Engineer: The target is a DUF4440 domain-containing protein from Planctomycetota.

Target sequence: MTVKLKLLGIMLLLLQSWDLAAQLPTAEQQIQEASKVYEQALTQKNEPLLKSILADNFILTTASGKVLTKKDMMLNLNKEGTKYDKFESSEVKIRILNEAAIETGKVHTVGIRDVKKIAETTRYTDFWVKIQGKWLLLAEHSSFITNP

Starting minibinder: MRITAELNGNLLKIVIEDEENPLEIKQSADDVGTVESFLKDKFFREVIEDLAKDIGVDFEEILEEIREKLEEL

The two are predicted to dock like this:
């Protein structure tokens, strides 16, 4: 009886741990939130926030073909005459494989770049990796929409 | 206000020049469809509505001038 009671208590604790895990956000929900944090960091010019969501070896390939590092992104965030007002994403799909994920979508971007107002439509592929329990943006590739 | 449109390869670029508030719109020509369908596009109309408010010009006037420039391409 004593051993069976201890085993039952262990099983009940394991079941409770399972229930708590089921209440946590899914990996997809975590990446959706991380994507919002990235956009908020850009629109709010929030340097600590942007630094926290980008992987140290982050790269961005822009729709114009420029390659930007994390250092470049941090410098550009505070650049006078550049401000992003809105990102509006659609057709978002998230594919998760273990601690890596691919996010694809279409984004409308409105803002000011080098003192010129812009309104651009691009497609993107974002590569997310989970490092020490946190989803970080490792790479982004953007292009202007092409193809039938 | 001056509006220009150009197609460079597959990139459509529309520039709306105002002395204080120039706007550049860039989009793939493959996504534009017809001139009429483009001028009805929700995102495009929202951008032009905001511009019209910012510079104090009639929204429909801006659309009509853009239509004229696109039809010249």
């Amino acid at each position: 009886m004593t051993v069976k009671l201890k085993l039952l208590g262990i099983m009940l604790l394991l079941l409770q741990s399972w229930d708590l895990a089921a209440q946590l956000p899914t990996a997809e929900q975590q990446i959706q939130e991380a994507s919002k944090v990235y956009e908020q960091a850009l629109t709010q010019k929030n340097e600590p926030l942007l630094k926290s969501i980008l992987a140290d070896n982050f790269i961005l390939t822009t729709a114009s073909g420029k390659v930007l590092t994390k250092k470049d992104m941090m410098l550009n965030l505070n650049k006078e005459g550049t401000k992003y007002d809105k990102f509006e994403s659609s057709e978002v799909k998230i594919r998760i494989l273990n601690e890596a994920a691919i996010e694809t979508g279409k984004v409308h971007t409105v803002g000011i770049r080098d003192v010129k107002k812009i309104a651009e439509t691009t497609r993107y592929t974002d590569f997310w990796v989970k490092i020490q329990g946190k989803w970080l943006l490792l790479a982004e590739h953007s292009s202007f929409i092409t193809n039938p | 206000m001056r509006i220009t449109a150009e197609l460079n390869g597959n990139l459509l670029k529309i520039v709306i020049e105002d002395e204080e508030n120039p706007l550049e719109i860039k989009q793939s020509a493959d996504d534009v469809g017809t001139v009429e369908s483009f001028l009805k596009d929700k995102f495009f109309r929202e951008v032009i509505e905001d511009l019209a408010k910012d510079i104090g010009v009639d929204f429909e006037e801006i659309l009509e001038e853009i239509r004229e420039k696109l039809e010249e391409l």

Analyst: All structures and effects on binding here are computed predictions, not measurements.

Engineer: Is the Leu11Lys design predicted to be a better binder than the starting sequence?

Analyst: No, predicted worse. The edit puts a charge in place of a hydrophobic side chain on the binder's second strand. Neither version docks convincingly, so contacts cannot explain the drop. The start remains the parent sequence.

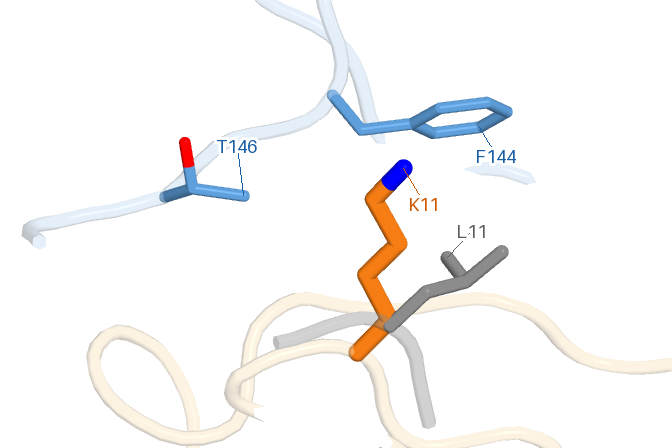
Leu11Lys near target Phe144 and Thr146, with the old side chain gray, the new one orange and target residues blue. The close-ups each come from a single predicted structure, whose polar contacts are dashed; the text goes by what most predictions agree on, which may be fewer bonds.

Engineer: Is the binder worse after Val47Ser?

Analyst: Yes, it is predicted to bind worse. A small polar group replaces a hydrophobic one on the binder's second helix. Again there is no reliable placement on the target before or after, which leaves the cause open.

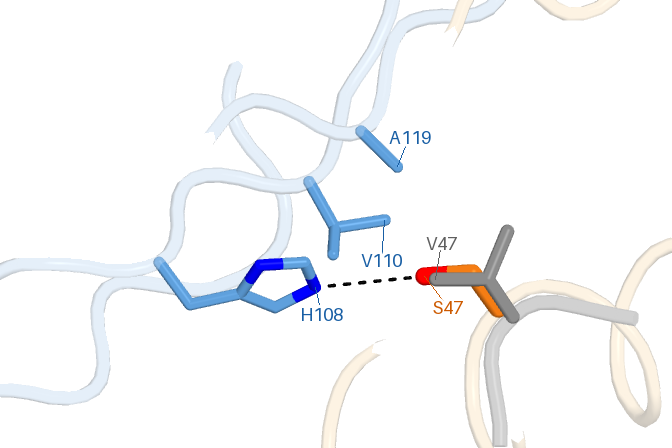
Val47Ser with target His108, Val110 and Ala119.

Engineer: Does Leu23Met give a stronger or a weaker binder?

Analyst: A stronger one, by prediction. A credible complex now appears, with Met23 on the binder's third strand resting against target Lys117. Flexible methionine may fit along the lysine's hydrocarbon stem better than branched leucine. This design becomes the parent sequence.

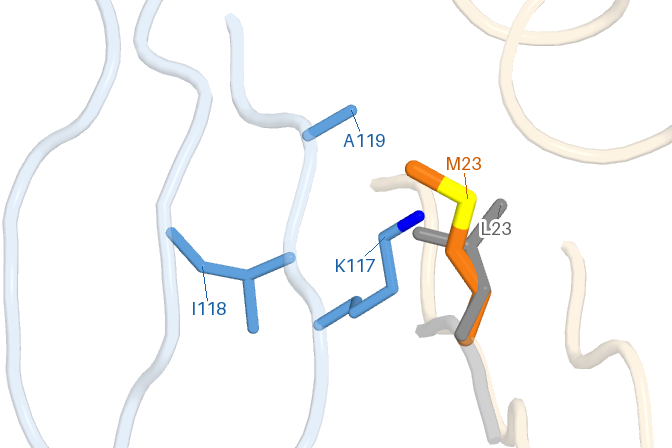
Leu23Met with target Lys117, Ile118 and Ala119.

Engineer: Which direction does binding move with Glu24Lys?

Analyst: Downward, in the prediction. The backbone of binder Glu24 hydrogen-bonds to that of target Lys117 and Ala119, pairing strand with strand. Its side chain lies near target Glu120, so reversing the charge might look helpful, yet the docking becomes uncertain. Repulsion from target Lys116 and Lys117 may be responsible.

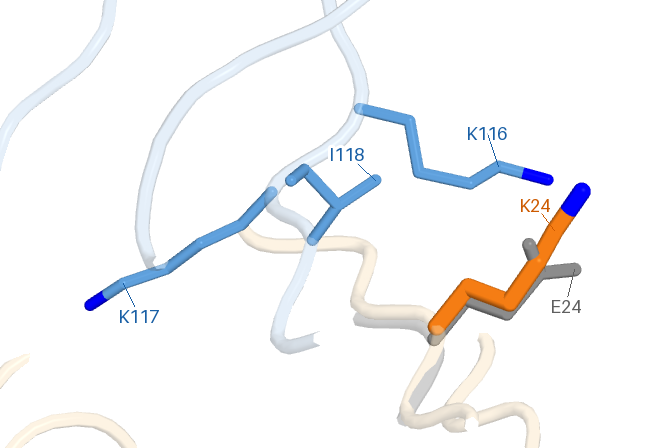
Glu24Lys with target Lys116, Lys117 and Ile118.

Engineer: What is the net effect of Glu24Ile?

Analyst: A predicted loss in binding. Isoleucine generally suits strands and would remove the repulsion with target Glu120, but the strand pairing is no longer reliably modelled. Since a neutral residue also loses, the acidic group itself may be useful here.

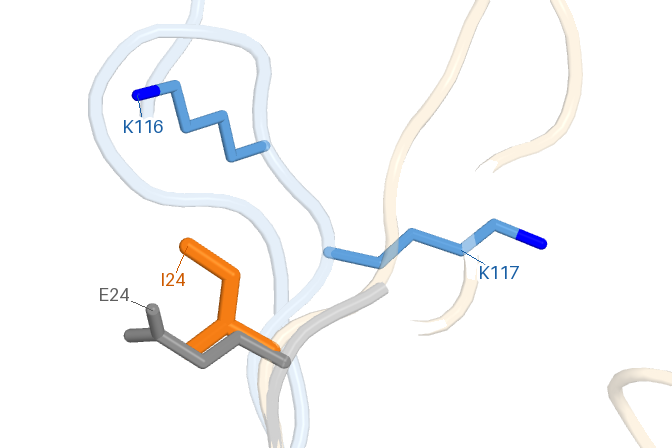
Glu24Ile with target Lys116 and Lys117.

Engineer: Is Ile25Tyr predicted to improve on the parent sequence?

Analyst: Yes, predicted far better, and it is carried forward. Both side chains sit against target Ala119 from the third strand. Elsewhere, binder Asp30 gains packing and hydrogen bonds with target Asn147, binder Glu24 is no longer close to target Glu120, and binder Asn10 stops packing against target Thr146. The broad ring may seat the whole strand better, though its own contact does not explain so large a gain.

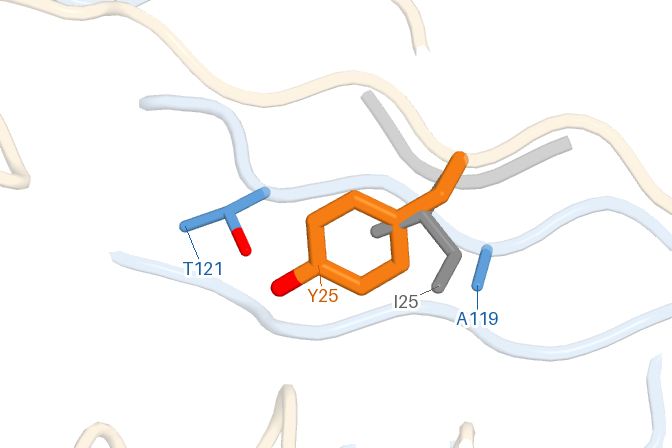
Ile25Tyr with target Ala119 and Thr121.

Engineer: Does Asp30Ser leave the binder worse than the parent sequence?

Analyst: Yes, it is expected to bind worse. Asp30, in a binder loop, lies against target Thr146 and Asn147 and hydrogen-bonds with the latter, whereas serine only grazes target Ile145. Binder Asp31 also leaves target Ile145 and switches its salt bridge from Lys106 to Arg123. Binder Asn10 gains packing on target Ile145 and Thr146, but apparently too little to compensate.

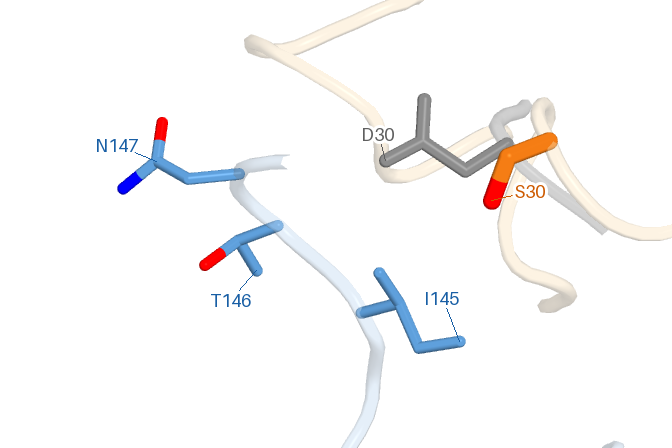
Asp30Ser with target Ile145, Thr146 and Asn147.

Engineer: Which describes the Gln27Arg design, stronger or weaker?

Analyst: Stronger, as modelled, so it becomes the parent sequence. Gln27, on the third strand, packs against target Thr121. Arginine keeps that contact and adds a hydrogen bond to the same residue, which seems to outweigh placing a positive charge near target Lys106.

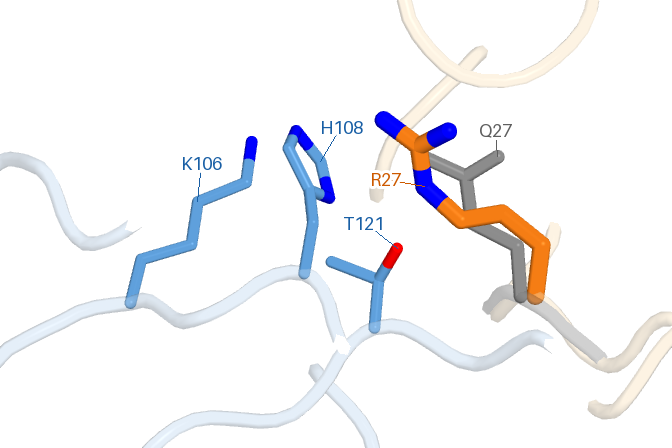
Gln27Arg with target Lys106, His108 and Thr121.

Engineer: Which way does binding go with Glu24Phe?

Analyst: Sharply downward, by prediction. The backbone bonds to target Lys117 and Ala119 give way to an uncertain placement. Like lysine and isoleucine, phenylalanine lacks the negative charge, and its bulk may be a further burden beside the target's lysines.

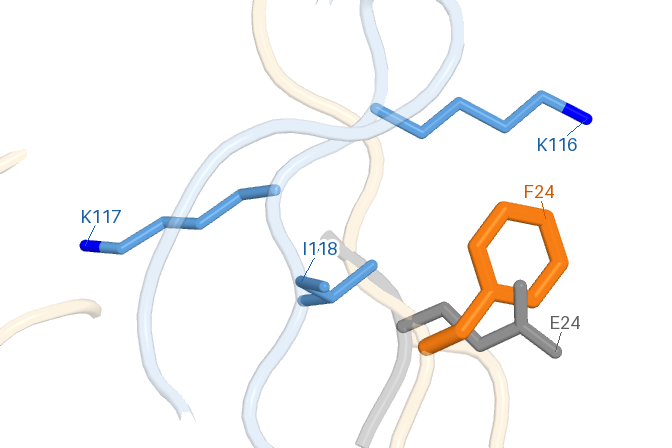
Glu24Phe with target Lys116, Lys117 and Ile118.

Engineer: What does Pro22Glu do to binding overall?

Analyst: It brings a predicted net loss. Pro22, in the loop leading into the binder's third strand, touches target Lys116 and makes a backbone hydrogen bond with Lys117. Glutamate keeps both and adds a salt bridge to Lys116, so the contacts alone do not explain the loss. Proline's rigidity may be worth more than the ion pair.

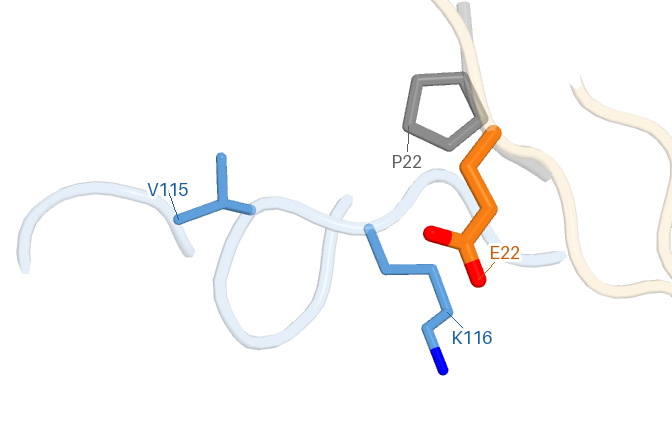
Pro22Glu with target Val115 and Lys116.

Engineer: Is the Pro22Gly design predicted to be the better binder?

Analyst: No, predicted far worse, with no dependable docked position. Glycine has no side chain to lay against target Lys116, and it lets the backbone move freely, which plausibly loosens the start of the paired strand.

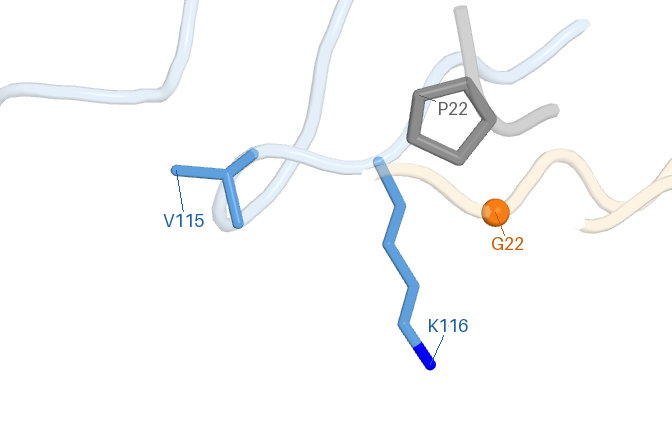
Pro22Gly with target Val115 and Lys116.

Engineer: Is binding worse after Phe43Asn?

Analyst: Yes, predicted much worse. Phe43 reaches from the binder's second helix to cover target His108, Val110 and Ala119. With asparagine, the complex is no longer modelled with confidence. A small amide probably cannot replace the ring on this largely nonpolar patch.

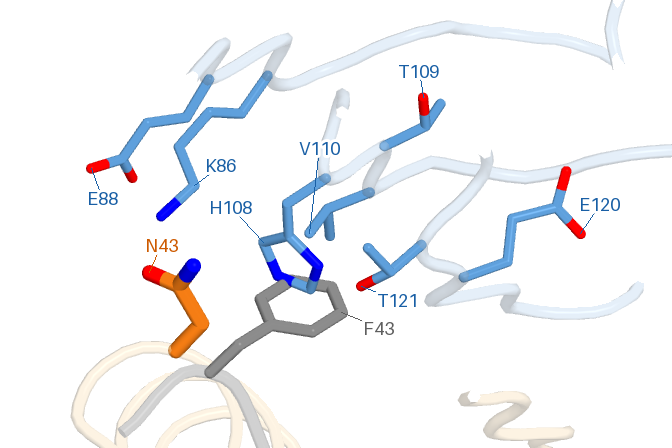
Phe43Asn with target Lys86, Glu88, His108, Thr109, Val110, Glu120 and Thr121.

Engineer: Is the Asp30Tyr design stronger or weaker than the parent sequence?

Analyst: Far weaker, in the prediction. Tyrosine still lies against target Thr146 and Asn147 and even reaches Pro148, but the hydrogen bonds with Asn147 are gone. Serine loses them too, suggesting that they matter more here than added surface.

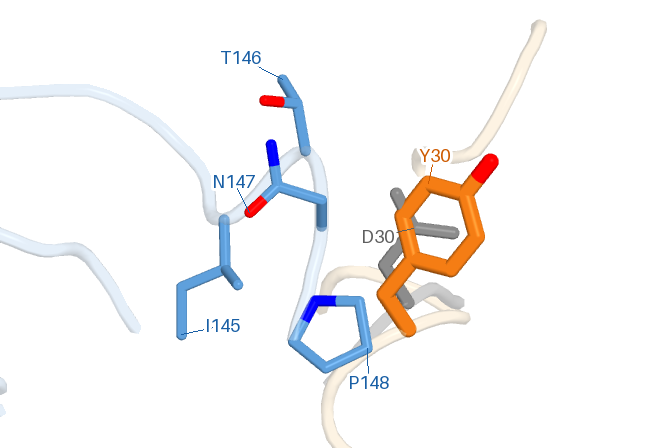
Asp30Tyr with target Ile145, Thr146, Asn147 and Pro148.

Engineer: Where does binding move with Pro22Ala?

Analyst: Steeply downward, as computed. Alanine only brushes target Lys116 and Lys117, without proline's packing or backbone bond, and binder Arg27 loses its hydrogen bond to target Thr121. All three replacements give up rigidity; glutamate may suffer least because it still holds Lys116.

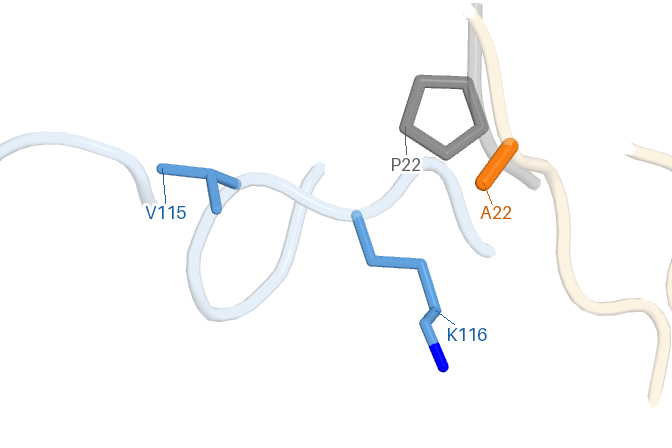
Pro22Ala with target Val115 and Lys116.

Engineer: What is the net effect of Glu46Gln?

Analyst: No net effect is predicted, and the parent sequence stays. Glu46, on the binder's second helix, forms a salt bridge with target Lys86 but also sits near target Glu88. Glutamine makes only faint contact with Lys86, so the lost attraction and the relieved repulsion may cancel.

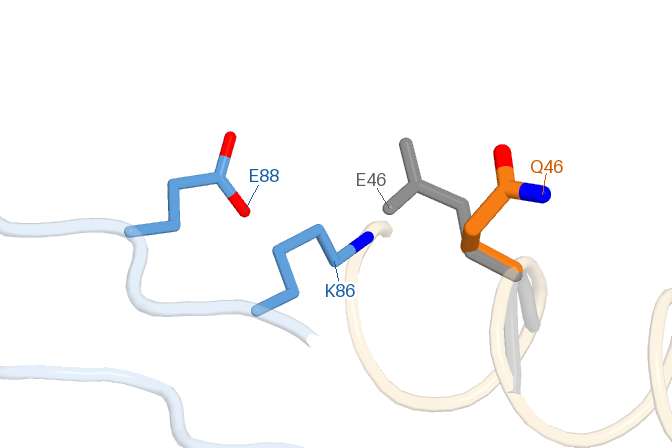
Glu46Gln with target Lys86 and Glu88.

Engineer: Is Glu24Asp predicted to bind better than the parent sequence?

Analyst: No, predicted comparable, so it is not kept. Aspartate preserves the backbone bonds to target Lys117 and Ala119, and adds packing on Lys116 and Ile118 and a salt bridge to Lys116. Meanwhile binder Lys26 loses its salt bridge to target Glu120, perhaps offsetting those gains. The only replacement tolerated here is the one that stays acidic.

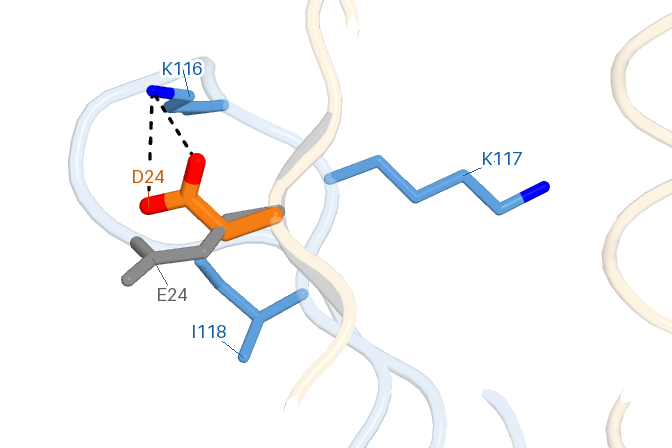
Glu24Asp with target Lys116, Lys117 and Ile118.

Engineer: Which design is best overall?

Analyst: The one carrying Leu23Met, Ile25Tyr and Gln27Arg, all on the third strand. It is predicted to bind far better than the start, and its interface is modelled with confidence.

Final sequence: MRITAELNGNLLKIVIEDEENPMEYKRSADDVGTVESFLKDKFFREVIEDLAKDIGVDFEEILEEIREKLEEL

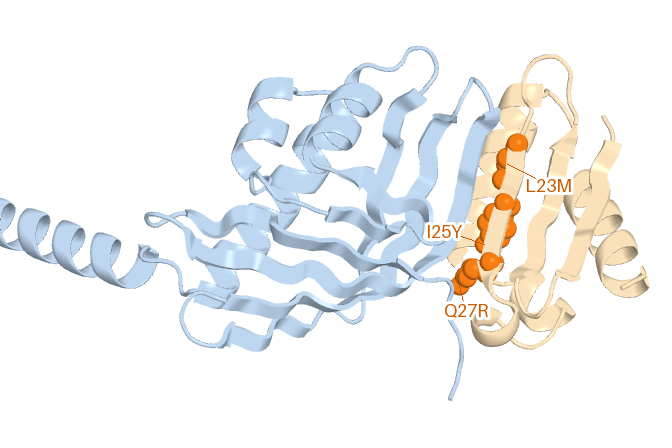
The whole final complex, with the target pale blue, the binder pale orange and side chains that differ from the start as orange spheres.

Engineer: What does this target want from a binder?

Analyst: The predictions favor a strand that pairs with target Lys117, Ala119 and Thr121 through the backbone of binder positions 22, 24 and 26. Along it, they favor rigid proline at 22, methionine at 23 against target Lys117, an acidic residue at 24, tyrosine at 25 over target Ala119, and arginine at 27 hydrogen-bonding to target Thr121.

Beyond the strand, they favor phenylalanine at binder position 43 covering target His108, Val110 and Ala119, and aspartate at 30 bonding to target Asn147. Binder Leu11 and Val47 end up against target Phe144 and Ala119, respectively, which argues for keeping them hydrophobic, though their edits precede any reliable docking. Binder position 46 accepts either glutamate or glutamine.

The changes to avoid are a more flexible residue at 22, a basic or hydrophobic one at 24, a small polar one at 43, and any at 30 that gives up its hydrogen bonds. An extra salt bridge or a wider contact does not by itself improve predicted binding.